The target is the uncharacterized protein MJ0572 from Methanocaldococcus jannaschii.

Target sequence: MDENIKKAEYYYKKGVEVGNKGDVEKALEYFNKAIELNPFYRDAWFNKALALRILGRYEEARECFFRGLAVEKHLTHKKYNSDDEK

Starting nanobody, numbered sequentially along the chain: EVQLVESGGGLVQPGGSLTLSCAASGFTISNNLMAWYRQAPGKKRELVAGILDPELIYYADSVKGRFTISRDNAKNSVYLQMNSLRAEDTAVYYCAAYLLSGSFSSKPDEYWGQGTLVTVSS

Here is the predicted structure of the unmutated complex.
């Protein structure tokens, strides 16, 4: 059972919610929890980097952007418009 | 509809220079993560450079000091200036976008161009 993946998605969505309400520090905490549960959660890395950028923590944000950009995916197709990966 | 169109690839001699362009449409590149990747024949695609804003620029170690990523918001385009080109820089270069839109998104969309071929050969 993918409990850690479900938990990571829960914290990630909470981070998005609270961050969009203006609580960027709390959003950062939630994104950190999501990444702890799933270190390959590309979107959590990107949103963590955005949170850090908003807080003026640019060196940390740069590292997180690169961590997200470096997450490798299994490459089996050439376009996204017709392929829904499970 | 989001589209990324790369251009500027071609044949160049070692030590030469080339500028790649990535024209974006369907979104504004401001506040979105833009990146260049490359894939050499028989190799995995690798990150070359990334930019979110002037303070958040990344270069792979293999290109640092030779390549410069930049953007022109008025033209909605991202560039990769490639100097001191070497045979190992031969690859198809891809522009990618990760739409953050300056706010938190539960599912940031990602988009890829079709690629532009760079061949470094004497």
């Amino acid at each position: 059972m993918d409990e850690n993946i479900k938990k990571a998605e829960y914290y990630y969505k909470k981070g998005v919610e609270v961050g969009n309400k203006g609580d960027v520090e709390k959003a950062l905490e939630y994104f950190n929890k999501a990444i702890e549960l799933n270190p390959f959660y590309r979107d959590a890395w990107f949103n963590k980097a955005l949170a850090l950028r908003i807080l003026g923590r640019y060196e940390e944000a740069r590292e997180c952007f690169f961590r997200g950009l470096a997450v490798e995916k299994h490459l089996t197709h050439k376009k996204y418009n017709s392929d829904d990966e499970k | 509809e989001v589209q990324l169109v790369e251009s500027g690839g071609g044949l160049v001699q070692p030590g030469g220079s080339l500028t790649l362009s990535c024209a974006a449409s369907g979104f504004t590149i401001s506040n979105n993560l833009m990146a260049w990747y490359r894939q050499a024949p028989g190799k995995k695609r690798e990150l070359v450079a990334g930019i979110l804003d002037p303070e958040l620029i990344y270069y792979a170690d293999s290109v640092k000091g030779r390549f410069t990523i930049s953007r022109d918001n008025a033209k909605n385009s991202v560039y990769l200036q490639m100097n001191s080109l070497r045979a190992e820089d031969t690859a198809v270069y891809y522009c990618a976008a990760y739409l953050l839109s300056g706010s938190f998104s539960s599912k940031p969309d990602e988009y890829w161009g079709q690629g532009t071929l760079v061949t470094v050969s004497s």

Nothing here is measured: every structure and every effect on binding is a computed prediction.

Binder Asp53 and Glu110 form salt bridges with target Arg53 and Arg42, respectively. Does D53Q/E110F improve binding? No, predicted binding stays about the same. The binder shifts, Gln53 only grazes target Arg53, and Phe110 meets target Phe46 and Leu69, perhaps offsetting the lost bridges. The starting design remains the template, the best so far, on which each step builds.

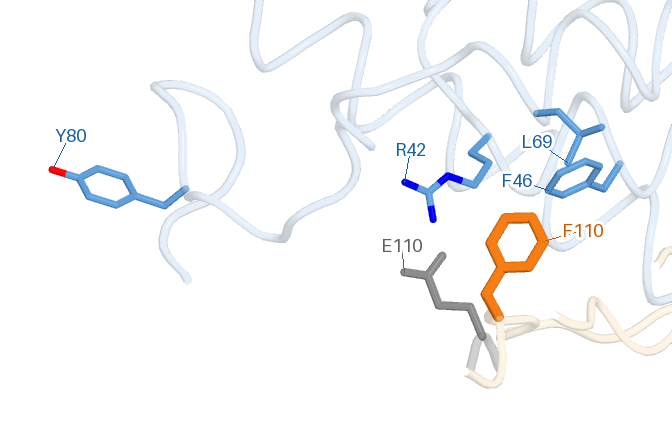
E110F near target Arg42, Phe46 and Leu69, with the old side chain gray, the new one orange and target residues blue. Throughout, dashed lines are the polar contacts of just the one model drawn; a bond that most other predictions lack is treated as absent in the text.

Binder Leu52, in CDR2, rests against target Arg53 and Phe65. Is binding increased, decreased or unchanged by L52F? Increased, the prediction says, and this becomes the template. The larger ring keeps both contacts and reaches target Leu50, though that contact need not be the cause.

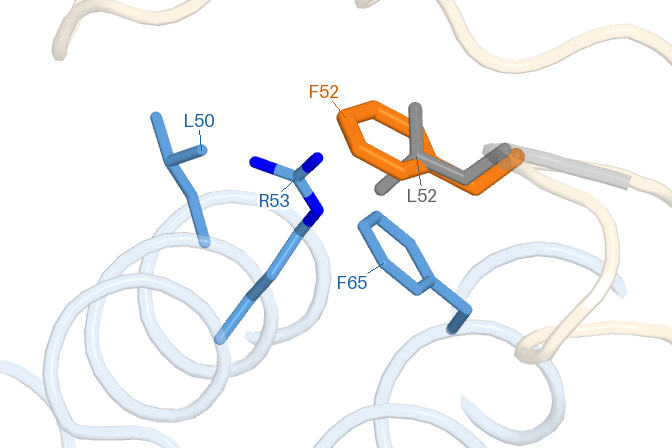
L52F beside target Leu50, Arg53 and Phe65.

Binder Phe52 touches those three residues, while Phe104, in CDR3, fills a largely hydrophobic target pocket that includes Val16, Gly19, Val24, Phe31, Leu50 and Ile54. Would F52L/F104L be expected to raise or lower binding? Lower it, most likely. Leu104 reaches only part of the pocket and loses a backbone hydrogen bond to target Asn20. The previous gain is also undone, so both mutations may contribute.

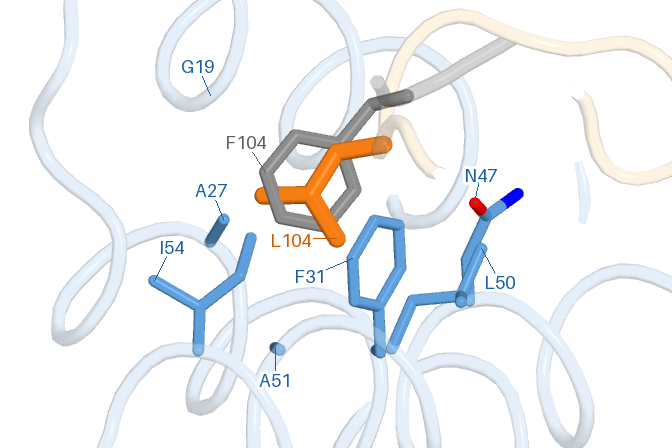
F104L among target Phe31, Leu50 and Ile54.

In CDR3, the Ser105 backbone hydrogen-bonds to target Tyr12 and Asn47, and Pro108 touches target Asp43. Does S105P/P108I improve binding? Yes, predicted binding rises greatly, and both mutations join the template. Pro105 keeps the bonds and may stiffen the loop. Ile108 adds packing on target Phe46 and backbone hydrogen bonds to Arg42 and Asp43, possibly helped by the backbone NH that proline lacks.

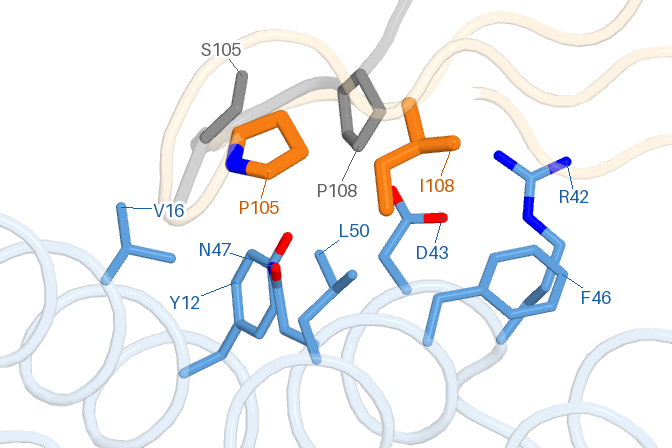
S105P/P108I with target Tyr12, Arg42, Asp43, Phe46 and Asn47.

Binder Phe52 lies against target Leu50, Arg53 and Phe65. Does F52K increase binding, decrease it or leave it unchanged? It is about unchanged in the model, so the template stays. Lysine keeps target Phe65 but loses Leu50 and brings a positive charge near Arg53. The contacts do not explain this tolerance.

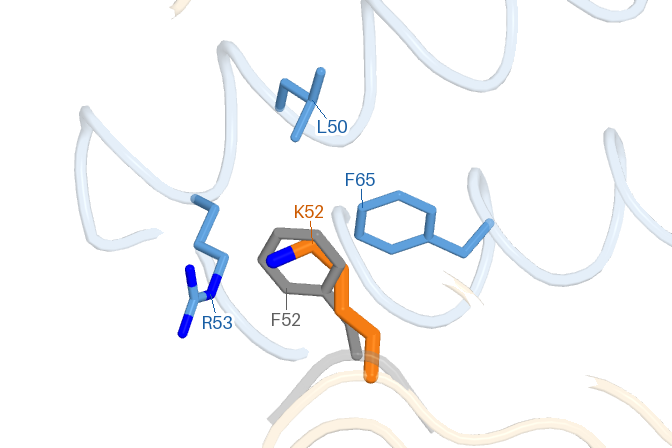
F52K beside target Leu50, Arg53 and Phe65.

Binder Leu56, in CDR2, contacts target Arg53, Tyr58, Arg62 and Phe65. Should L56Q raise or lower binding? Neither, by the prediction, and leucine stays. Glutamine retains most of the packing and hydrogen-bonds to target Arg53 and the Tyr58 backbone, which may compensate for its polarity.

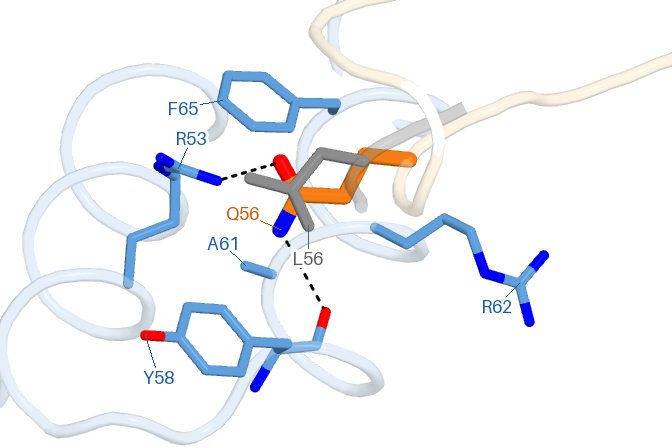
L56Q among target Arg53, Tyr58, Arg62 and Phe65.

Binder Phe104 occupies the pocket, and Glu110 pairs with target Arg42. Does F104V/E110D make a better binder? No, predicted binding is far worse. The binder shifts, and although Asp110 keeps the salt bridge, Val104 loses target Val16, Gly19 and Asn20. An underfilled pocket is plausible, but this step cannot separate the mutations.

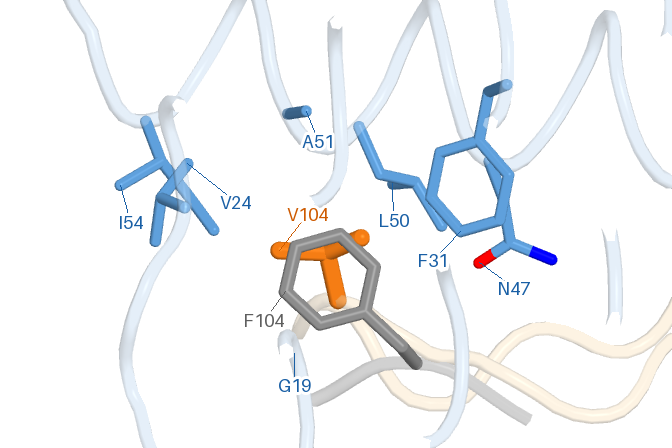
F104V among target Val24, Phe31 and Ile54.

In CDR2, the Glu55 backbone bonds to target Arg62, and binder Tyr58 touches target Phe66. Is binding increased, decreased or unchanged by E55R/Y58L? Slightly increased in the model, and both mutations enter the template. Arg55 adds packing and a hydrogen bond with target Tyr58, while Leu58 spreads across target Arg62, Phe65, Phe66 and Leu69. Either could help.

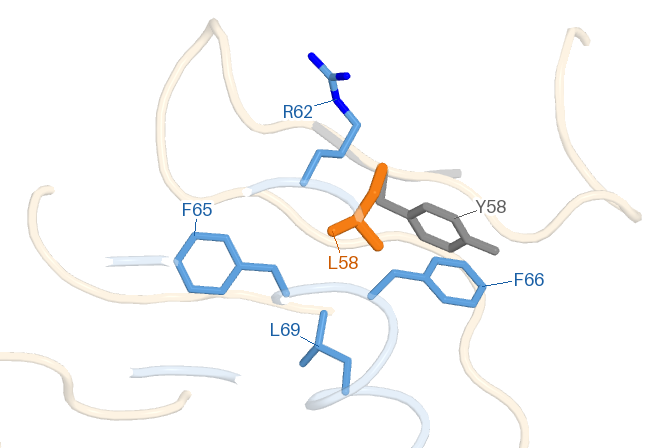
Y58L against target Arg62, Phe65, Phe66 and Leu69.

Binder Phe104 spans the target pocket from Val16 to Ile54. Would F104Q be expected to raise or lower binding? Lower it, most likely. Glutamine finds no stable contact, probably because its polar amide suits the greasy lining poorly.

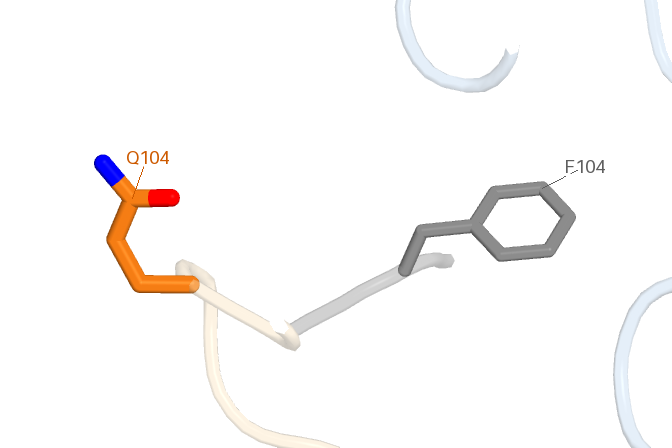
F104Q, with the old binder laid onto the new pose.

Binder Leu56 sits among target Arg53, Tyr58, Ala61, Arg62 and Phe65, with Phe104 in the pocket. Does L56Y/F104L improve binding? No, computed binding falls sharply. Tyr56 keeps the same partners, whereas Leu104 loses target Val16, Gly19, Asn20 and Phe31. Poorer filling is a likely cause, though tyrosine's bulk may also cost something.

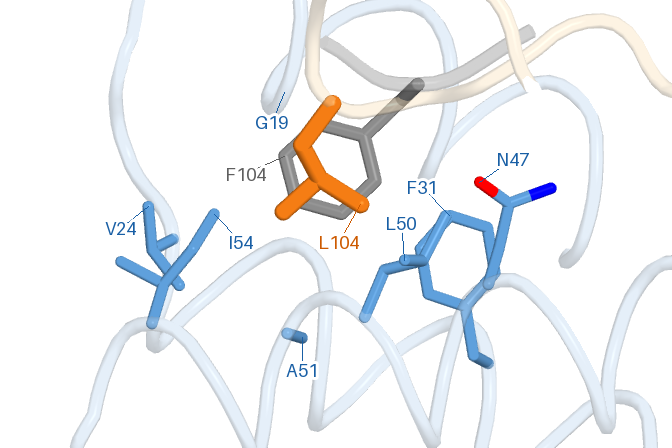
F104L among target Gly19, Phe31 and Leu50.

In CDR3, Tyr98 touches target Arg42, Phe46 and Leu69, and Ile108 engages target Arg42, Asp43 and Phe46. Is binding increased, decreased or unchanged by Y98R/I108P? Decreased, as modelled. Arg98 gains a salt bridge to target Asp43 but sits near the like-charged Arg42, while Pro108 loses target Phe46 and the backbone bond to Arg42. Either mutation could be responsible.

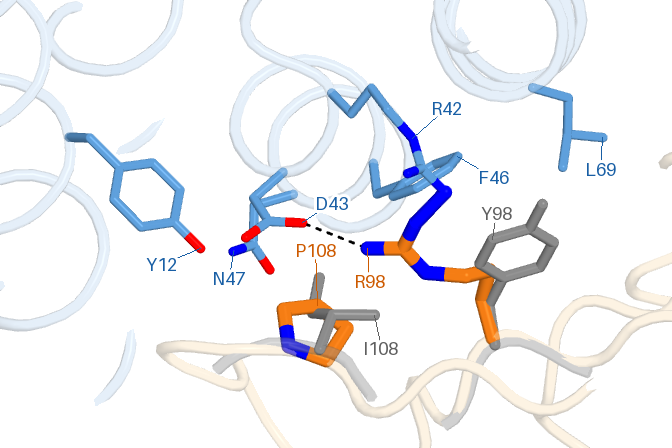
Y98R/I108P near target Arg42, Asp43 and Phe46.

Binder Asp109, in CDR3, has no lasting target contact. Should D109S raise or lower binding? Neither; predicted binding holds level, and the template stays. Serine finds no steady partner either, suggesting that this side chain matters little.

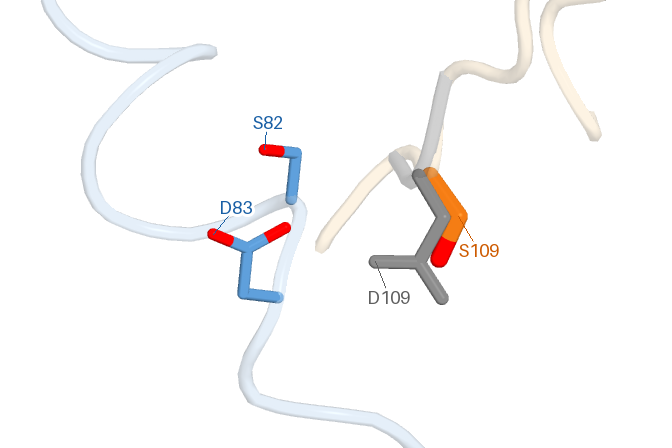
D109S near target Ser82 and Asp83.

Binder Phe52 touches target Leu50, Arg53 and Phe65, and Ile108 rests on target Asp43 and Phe46. Does F52W/I108H strengthen binding? No, it is predicted to be much weaker. Trp52 adds target Ala49, and His108 trades the backbone bond to target Arg42 for hydrogen bonds to Asp43 and Asn47. Binder Leu33 and Tyr37 lose packing on target Leu69, so the bulkier rings may disturb the fit.

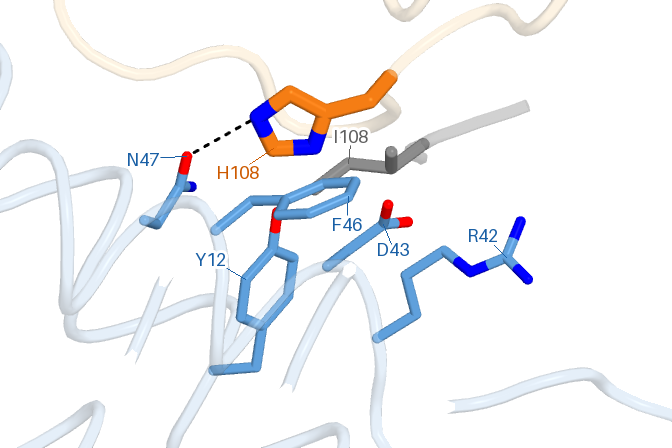
I108H near target Arg42, Asp43, Phe46 and Asn47.

Binder Tyr111, in CDR3, only brushes target Asp83. Is binding increased, decreased or unchanged by Y111K? Essentially unchanged in the prediction, so tyrosine stays. Lysine makes no consistent contact, as fits a peripheral position.

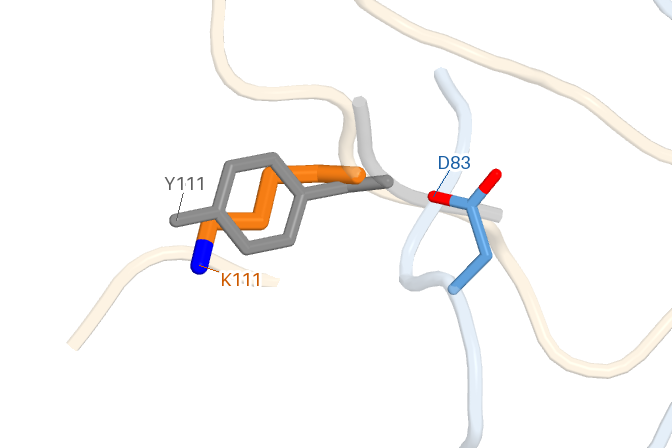
Y111K near target Asp83.

The backbone of binder Pro105 bonds to target Tyr12 and Asn47. Would P105N raise or lower binding? Neither is expected, and proline stays. Asparagine preserves both bonds, as serine did. This hints that Ile108 supplied much of the gain from S105P/P108I, although P108I is not tested alone.

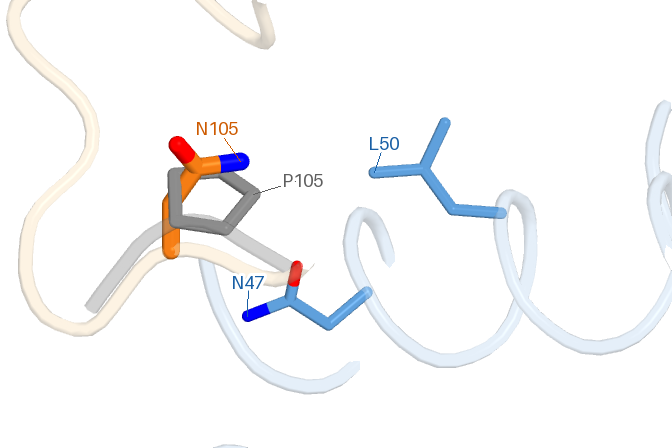
P105N beside target Asn47 and Leu50.

Binder Leu58 covers target Arg62, Phe65, Phe66 and Leu69, while Phe104 fills the pocket. Does L58F/F104L improve binding? No, modelled binding drops. Phe58 loses target Phe66, and Leu104 loses target Val16, Val24, Ala51 and Ile54. Either loss of packing could matter.

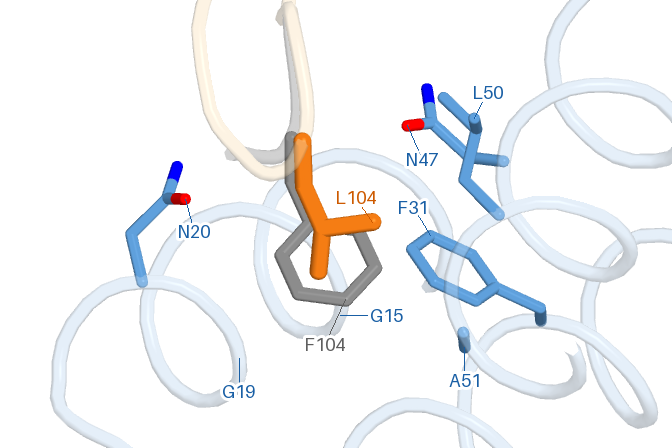
F104L among target Gly19, Asn20, Phe31 and Leu50.

Binder Phe104 both fills the pocket and bonds through its backbone to target Asn20. Is binding increased, decreased or unchanged by F104V alone? Greatly decreased, the model predicts. The binder shifts, and valine loses target Val16, Gly19, Asn20 and Leu50. Hydrophobicity without the ring's size seems insufficient, though the contacts do not explain why valine costs more than glutamine.

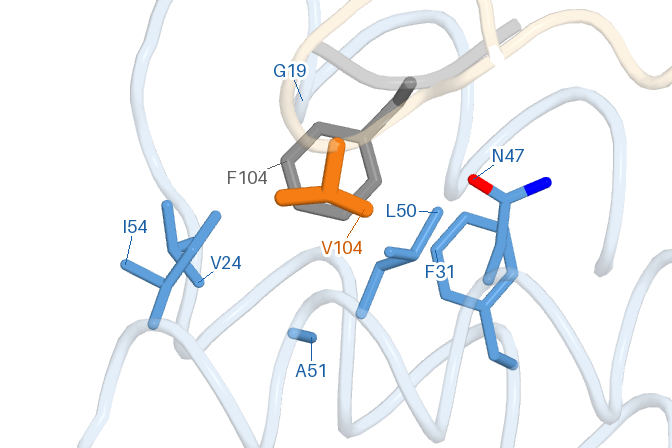
F104V among target Val24, Phe31, Ala51 and Ile54.

Binder Leu58 lies along the target helix from Arg62 to Leu69. Should L58Y raise or lower binding? Lower it slightly, by the prediction, so the template stands. Tyrosine touches only target Phe66, suggesting that leucine fits this surface better and contributed to the small gain from E55R/Y58L.

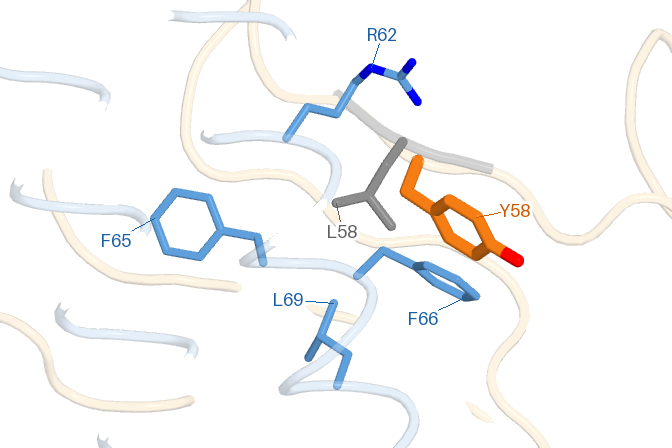
L58Y against target Arg62, Phe65, Phe66 and Leu69.

The best design carries L52F/E55R/Y58L/S105P/P108I. Its interface is modelled with confidence, and it is predicted to bind far better than the start.

Final sequence: EVQLVESGGGLVQPGGSLTLSCAASGFTISNNLMAWYRQAPGKKRELVAGIFDPRLILYADSVKGRFTISRDNAKNSVYLQMNSLRAEDTAVYYCAAYLLSGSFPSKIDEYWGQGTLVTVSS

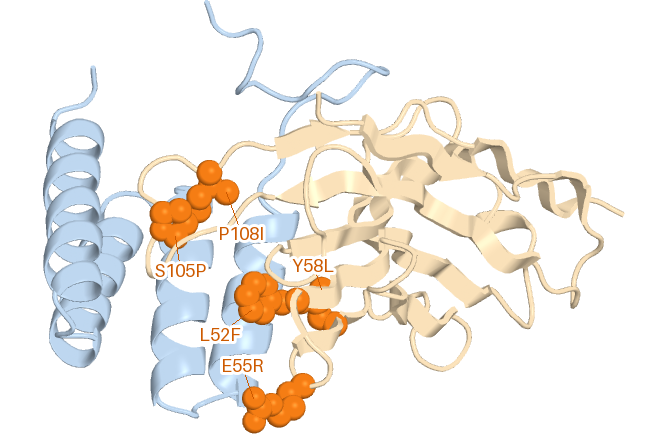
The final complex, with the target pale blue, the binder pale orange and side chains that differ from the start as orange spheres.

The predictions favor, above all, phenylalanine at binder position 104, filling the pocket around target Phe31. Every design with a smaller or polar residue there fares worse. They also favor isoleucine at binder 108, against target Asp43 and Phe46, and a backbone at binder 105 that bonds to target Tyr12 and Asn47, with proline or asparagine serving about equally.

In CDR2, they prefer phenylalanine to leucine at 52, although lysine does about as well as phenylalanine, and mildly prefer leucine to tyrosine at 58, facing target Phe65, Phe66 and Leu69. Binder positions 56, 109 and 111 tolerate the single polar mutations tried. The pairs Y98R/I108P and F52W/I108H are best avoided: both add polar bonds, yet both weaken predicted binding.